Antibody Fv variants against Sigma-70 region 4

The target is region 4 of Sigma-70 from Mycoplasmatota.

Target sequence: MQNKKSLENLHRYSVLFEKYKNFLTQNQRQVFELYFYNDLSYAEVAEILATTRTNAYDTVKKAISKLEKLDEKMTN

Starting Fv, with heavy and light chains each numbered sequentially: VH: QVQLVQSGAEVKKPGASVKVSCKAFGYTSTNYFTHWVRQAPGQGLEWVGLILPGSGRTNYAQKFQGRVTMTRDTSISTAYMELSRLRSDDTAVYYCARHHVLFIGFDIWGQGTMVTVSS VL: DIQMTQSPSSVSASVGDRVTIACRASESVLGFLNWYQQRPGKAPQLLIYAASNLASGVPSRFSGSGSGTDFTLTINSLQPEDFATYYCQQVFIKPRTFGGGTKLEIK

Predicted starting complex, target first:
């Protein structure tokens, strides 16, 4: 499951993001956009946002988890 | 005034290399990608690749992988695109364009550099 | 790669006319579709970003619509300076592919 940026996952996460992005923090939205929409590495996201690679990684994970949980609640 | 100024036209023979420069004026490049887009005579626009301002990491369209190298010199706000093993179908105008990392449009374009490859 | 198909490839129109240009993506690009205008001998200029947002300085006679795979650029009341080639571009995934262009010519 290391292929977060497969075409299938990009479509799925992007649909969720556009649907629920208002429930994310500004930082989560920016990290999502840089990582997925601009296809940056975690290190590159960290450099742009003046944070760490680990923080960028954790933020992507948290953003995806929150989007998935929101979708589960809103559609079930 | 914000602009991108590119190096002058080049005429090359097949098998040679060309290096095009793109100098940025009027803005700080830290939050902007530089993209390269080419246009063969009478044809449409073709995305070649990009370079990130901070890391210098590049992404190239698969068609150009192995022949193109994009670099930058941040001290003079200049990006470069080098295309090797030129062939006649590389004849095109090569544009650089900027792209803010939190925006989706290429809002400022260079004037273009004509590269002609002829035997 | 996502293929972008523009139609028509060229259109003849008169000053004052309304023109519609279509762009279709081979896969959904959500709303990540830009339009560029290119006058002869000039670099492209950003016209519309994210399907429907006018770039700075672009006249209101230009508009964009669509999402997913089907997008439209509309020019109301054509002006002489609007005779140019128009390109769509998907900016959802790399490579950032362009449509083949639509040449708008004076009738």

All structures and outcomes here are predictions from modeled complexes, not measurements.

1. What does light Phe92→Asn do? Result: It is predicted to destabilize the complex, and the starting design stays. In CDR-L3, Phe92 rests against His11 and Ser14 of a target helix. Asn cannot be placed reliably, but a small polar side chain probably covers this surface less well.

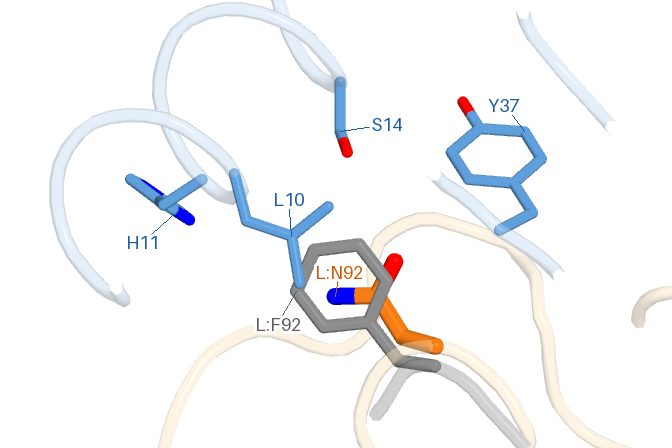
Light Phe92→Asn near target Leu10, His11, Ser14 and Tyr37, with the old side chain gray, the new one orange and target residues blue. In every panel, a dashed line is a polar contact in that particular model; some don't hold up in repeat predictions, and the text doesn't count them.

2. How does heavy Leu102→Phe fare? Result: The calculation favors it, making this the best design so far. Both side chains reach from CDR-H3 to target Gln30 and Leu34, and the larger ring may fill that helical patch better. The gain comes although heavy Arg57 loses its hydrogen bond to the backbone of target Asp39.

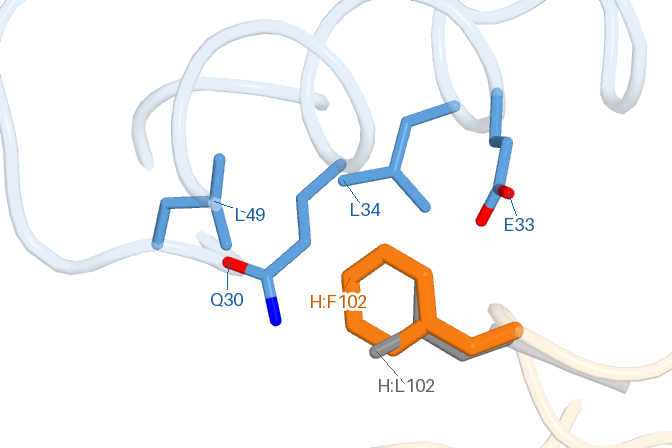
Heavy Leu102→Phe beside target Gln30, Glu33, Leu34 and Leu49.

3. What happens with heavy Phe33→Ser? Result: The variant is predicted to bind far worse and is dropped. Phe33, in CDR-H1, lies against target Asn38 and Leu40, where a helix gives way to a loop. The model gives no dependable arrangement with Ser, which is presumably too small to span them.

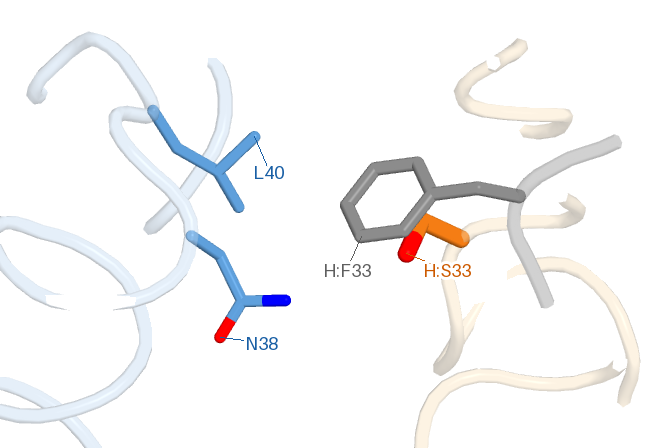
Heavy Phe33→Ser with target Asn38 and Leu40.

4. Does light Glu27→Asp change anything? Result: The prediction is essentially unchanged, so Glu stays. This CDR-L1 residue only grazes target Leu7, whereas Asp sits against it. Heavy His99 also gains a hydrogen bond to target Asn38, but these added contacts bring no clear advantage.

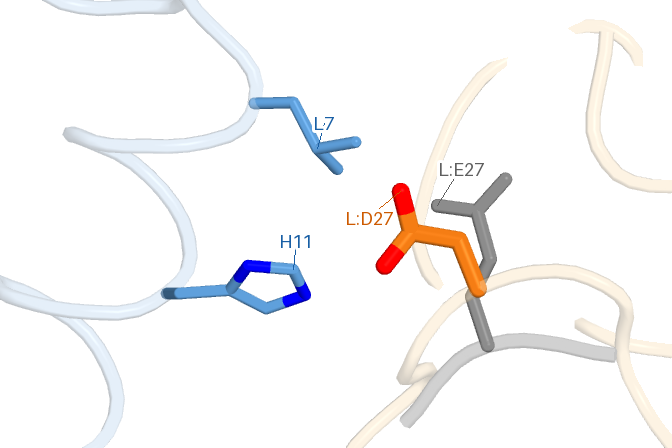
Light Glu27→Asp near target Leu7 and His11.

5. What is the effect of heavy Arg57→Tyr? Result: It is expected to hurt and is not kept. Arg57, in CDR-H2, lies along target Glu44 and forms a salt bridge with it. The placement of Tyr is uncertain, though its rigid ring may struggle to bring a polar group to that carboxylate.

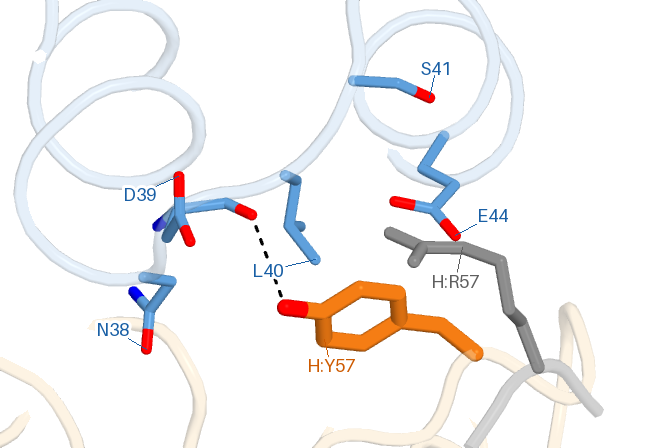
Heavy Arg57→Tyr with target Asn38, Asp39, Leu40, Ser41 and Glu44.

6. How do heavy Leu52→Lys/Gly54→Asn/Phe102→Tyr fare together? Result: The calculation disfavors the set, and none is kept. In CDR-H2, Lys52 retains Leu's contact with target Leu40 and turns the one with Glu44 into a salt bridge, while Asn54 meets target Glu47, which Gly only brushed. Tyr102 touches target Gln30 and Leu34 as Phe did. These reasonable-looking contacts do not explain the loss, and no single mutation can be blamed.

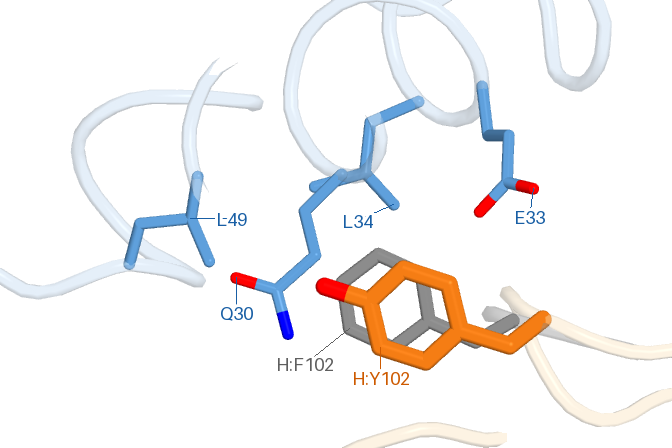
Heavy Phe102→Tyr beside target Gln30, Glu33, Leu34 and Leu49.

7. What follows from light Leu30→Arg? Result: Binding is predicted to worsen, so Leu remains. From CDR-L1, it covers target His11, Ser14 and Val15 on one helix face. Arg has no reliable modeled position, but a long charged side chain may suit this partly nonpolar patch less well.

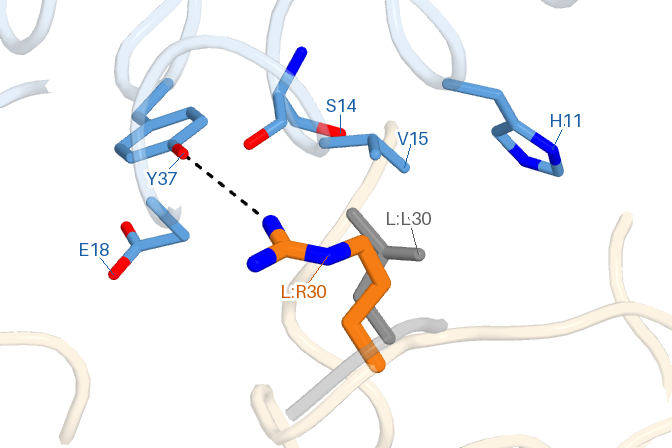
Light Leu30→Arg near target His11, Ser14, Val15, Glu18 and Tyr37.

8. What about heavy Arg57→Asn? Result: The calculation finds little difference, and Arg stays. Asn still touches target Glu44, with a hydrogen bond replacing the salt bridge. Elsewhere, light Phe92 gains contact with target Ser14, and light Lys94 hydrogen-bonds to the backbone of target Asn38. Taken with trial 5, this suggests that a well-placed polar group matters more here than positive charge.

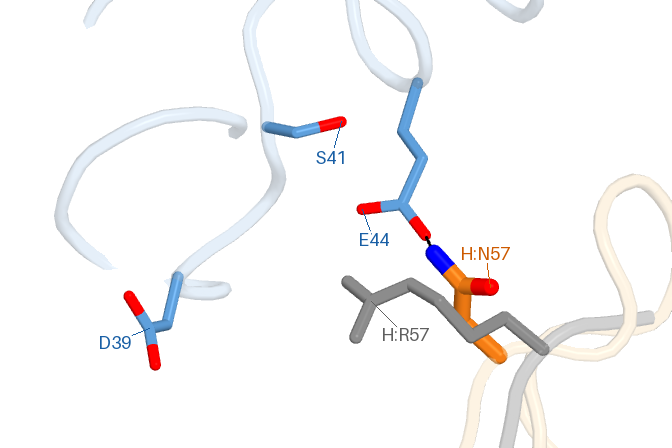
Heavy Arg57→Asn with target Asp39, Ser41 and Glu44.

9. How does the complex respond to light Lys94→Tyr? Result: The mutation is predicted to stabilize it and joins heavy Phe102 in the best design so far. This CDR-L3 position gives up a salt bridge to target Asp39 and instead lays a ring against Asn38 and Asp39. Heavy Arg57 now forms a salt bridge with that aspartate and a hydrogen bond to its backbone. The design may therefore gain packing while keeping the target's charge paired.

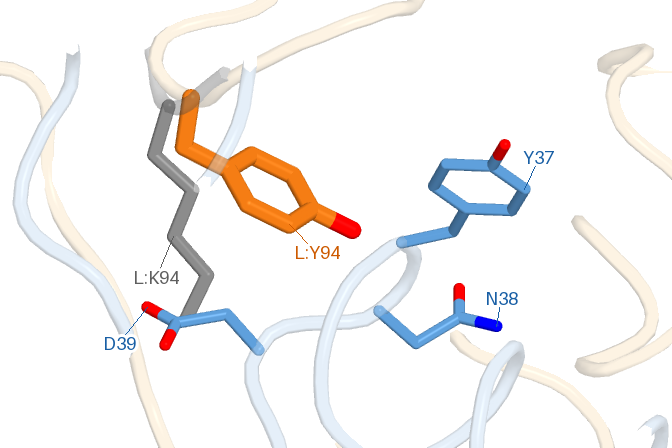
Light Lys94→Tyr beside target Tyr37, Asn38 and Asp39.

10. What does the reversal heavy Phe102→Leu do now? Result: It is expected to hurt, so Phe is retained. Leu still reaches target Gln30 and Leu34 but lacks the contact that Phe now makes with Glu33. As in trial 2, the broader ring seems to fit better.

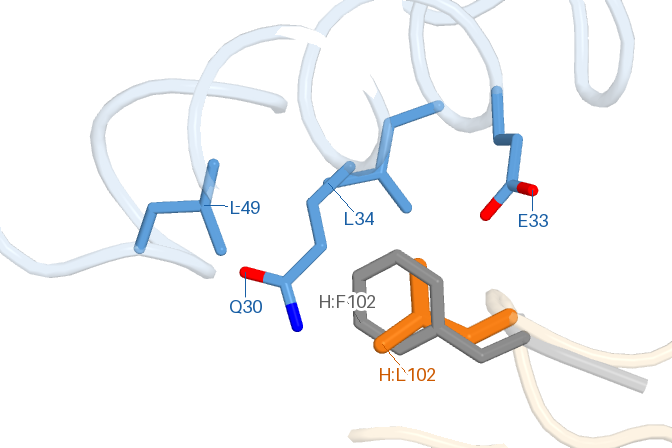
Heavy Phe102→Leu with target Gln30, Glu33, Leu34 and Leu49.

11. What comes of heavy His99→Gln/Ile104→Leu with light Phe32→Leu? Result: This variant is predicted to bind far better and becomes the best design so far. In CDR-H3, Gln99 hydrogen-bonds to target Asn38, which His hardly reached, and Leu104 meets target Tyr37, whereas Ile had no lasting contact. Light Leu32, in CDR-L1, keeps Phe's contact with target Tyr37 but loses Glu18, which light Leu30 picks up. Heavy Phe102 also reaches target Leu49, while heavy Ser55 lets go of target Glu44 and heavy Arg57 loses its salt bridge to target Asp39. A closer fit around target Tyr37 and Asn38 plausibly outweighs those losses, but the credit belongs to the set.

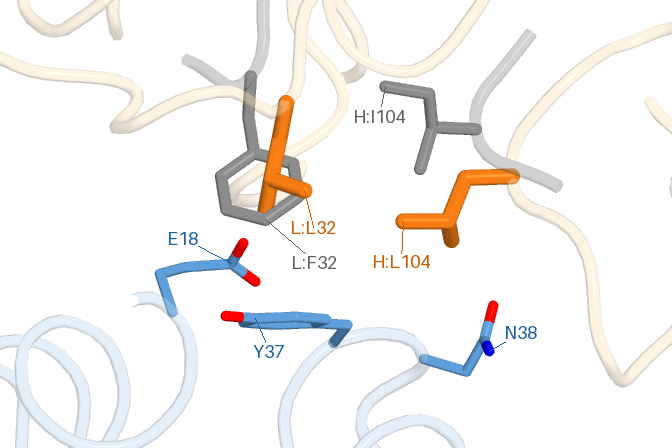
Light Phe32→Leu and heavy Ile104→Leu near target Glu18, Tyr37 and Asn38.

12. How do heavy Phe33→Ser/Leu104→Ile and light Arg96→Ile perform? Result: They are strongly disfavored by the calculation and are discarded. Beforehand, heavy Phe33 covers target Asn38 and Leu40, heavy Leu104 touches target Tyr37, and light Arg96, in CDR-L3, hydrogen-bonds to that tyrosine's backbone. The variant's geometry is uncertain, though an Ile side chain cannot make such a bond. Ser33 was very costly alone in trial 3, so the share of the other mutations is unknown.

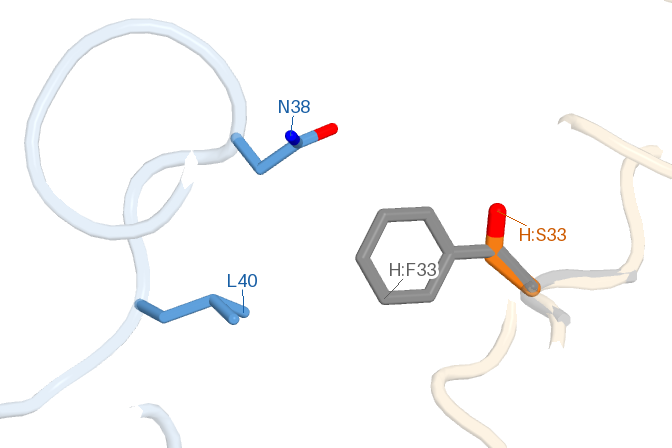
Heavy Phe33→Ser, laid onto the earlier design's pose, with target Asn38 and Leu40.

13. What is the effect of light Leu32→Phe/Val91→Ser/Phe92→Thr? Result: The set is predicted to destabilize the complex greatly and is not adopted. In the best design so far, light Leu32 touches target Tyr37, light Val91 has no consistent target partner, and light Phe92 nestles among target Leu10, His11, Ser14 and Tyr37. None of the replacements can be placed with confidence. Losing the ring at 92 probably contributes, given trial 1.

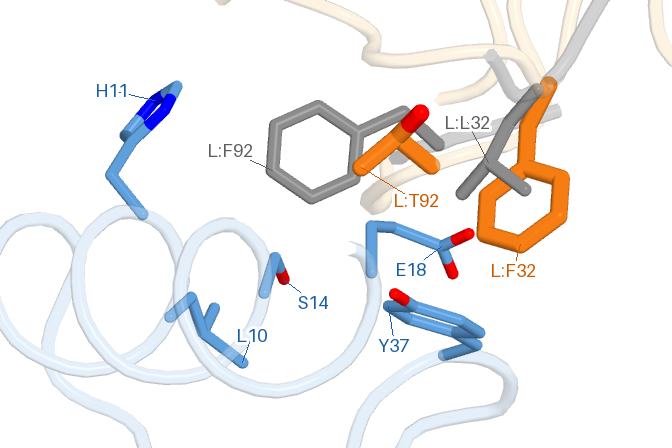
Light Leu32→Phe/Phe92→Thr near target Leu10, His11, Ser14, Glu18 and Tyr37.

14. What happens with heavy Leu52→Tyr? Result: Predicted binding is about the same, and Leu stays. Tyr trades contacts with target Leu40 and Glu44 for one with Ile48. Heavy Ser55 regains its hydrogen bond to target Glu44, while heavy Arg57 loses its own to the backbone of target Asp39. These exchanges may roughly cancel.

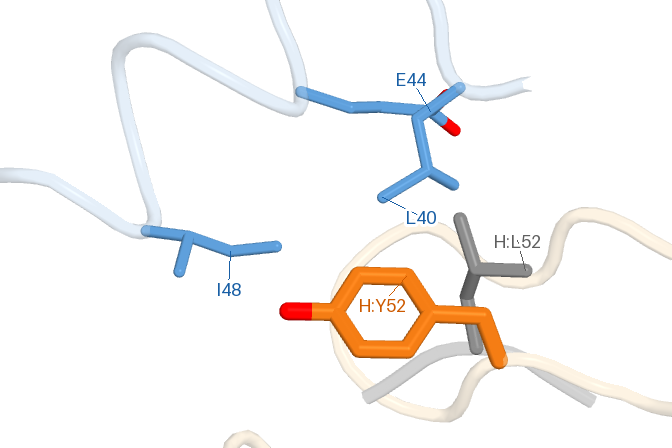
Heavy Leu52→Tyr beside target Leu40, Glu44 and Ile48.

15. Does light Tyr94→Ala change anything? Result: The variant is predicted to bind worse, so Tyr remains. Tyr lies against target Asn38 and Asp39 and hydrogen-bonds to the Asn38 backbone, whereas Ala makes no persistent contact. A methyl group appears too short, and new contacts elsewhere, such as light Ile93 against target Leu10, do not compensate.

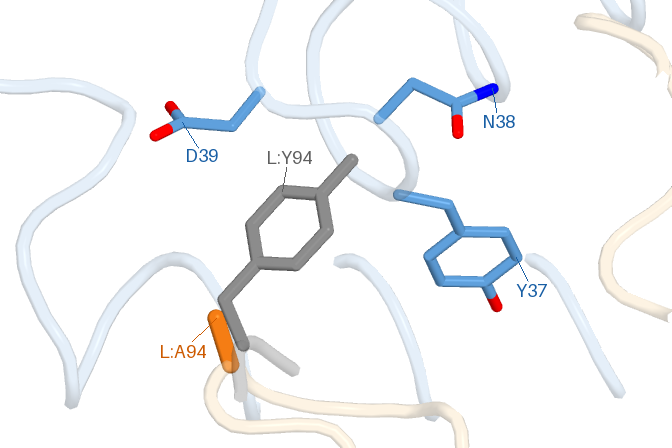
Light Tyr94→Ala with target Tyr37, Asn38 and Asp39.

16. How does heavy Phe33→Leu fare with light Phe92→Lys/Ile93→Leu? Result: The combination is expected to hurt badly and is dropped. Heavy Leu33 only skims target Asn38 and no longer meets Leu40. Light Lys92 touches and hydrogen-bonds to target His11 but loses Leu10, Ser14 and Tyr37. Light Leu93 rests on target Leu7, whereas Ile grazed Leu10. Removing both rings is a likely cause, although the mutations are not tested separately.

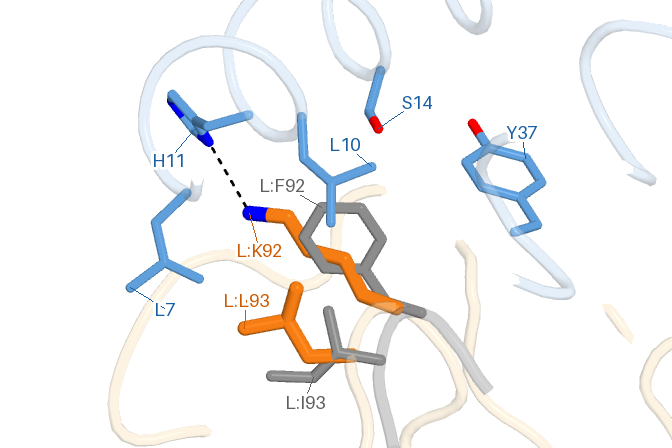
Light Phe92→Lys/Ile93→Leu near target Leu7, Leu10, His11, Ser14 and Tyr37.

The best design overall comes from trial 11 and is predicted to bind far better than the start, with a confidently modeled interface. It carries heavy His99→Gln/Leu102→Phe/Ile104→Leu and light Phe32→Leu/Lys94→Tyr.

Final sequence: VH: QVQLVQSGAEVKKPGASVKVSCKAFGYTSTNYFTHWVRQAPGQGLEWVGLILPGSGRTNYAQKFQGRVTMTRDTSISTAYMELSRLRSDDTAVYYCARQHVFFLGFDIWGQGTMVTVSS VL: DIQMTQSPSSVSASVGDRVTIACRASESVLGLLNWYQQRPGKAPQLLIYAASNLASGVPSRFSGSGSGTDFTLTINSLQPEDFATYYCQQVFIYPRTFGGGTKLEIK

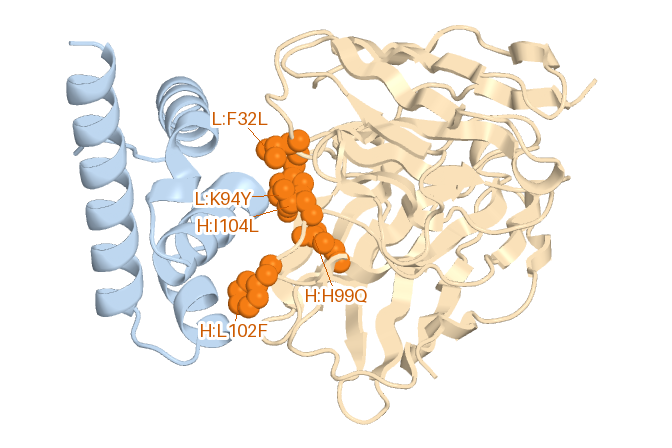
The whole final complex, with the target pale blue, the binder pale orange and side chains that differ from the start as orange spheres.

Against this target, the predictions favor a binder that surrounds target Tyr37 and Asn38 and sets aromatic rings on the neighboring surfaces. These are heavy Phe33 on target Asn38 and Leu40, heavy Phe102 on target Gln30, Leu34 and Leu49, light Phe92 between the target's His11 helix and Tyr37, and light Tyr94 along target Asn38 and Asp39. Leucines at heavy 104 and light 32, with a hydrogen-bonding Gln at heavy 99, are favored as a group. Light Arg96 holds the backbone of target Tyr37, though it is never changed alone.

The predictions leave some freedom near target Glu44, where heavy 57 accepts Arg or Asn and heavy 52 accepts Leu or Tyr. They argue against shrinking the aromatic side chains at heavy 33 and 102 or light 92 and 94, and against Arg at light 30 or Tyr at heavy 57. An added salt bridge or hydrogen bond does not by itself ensure better predicted binding.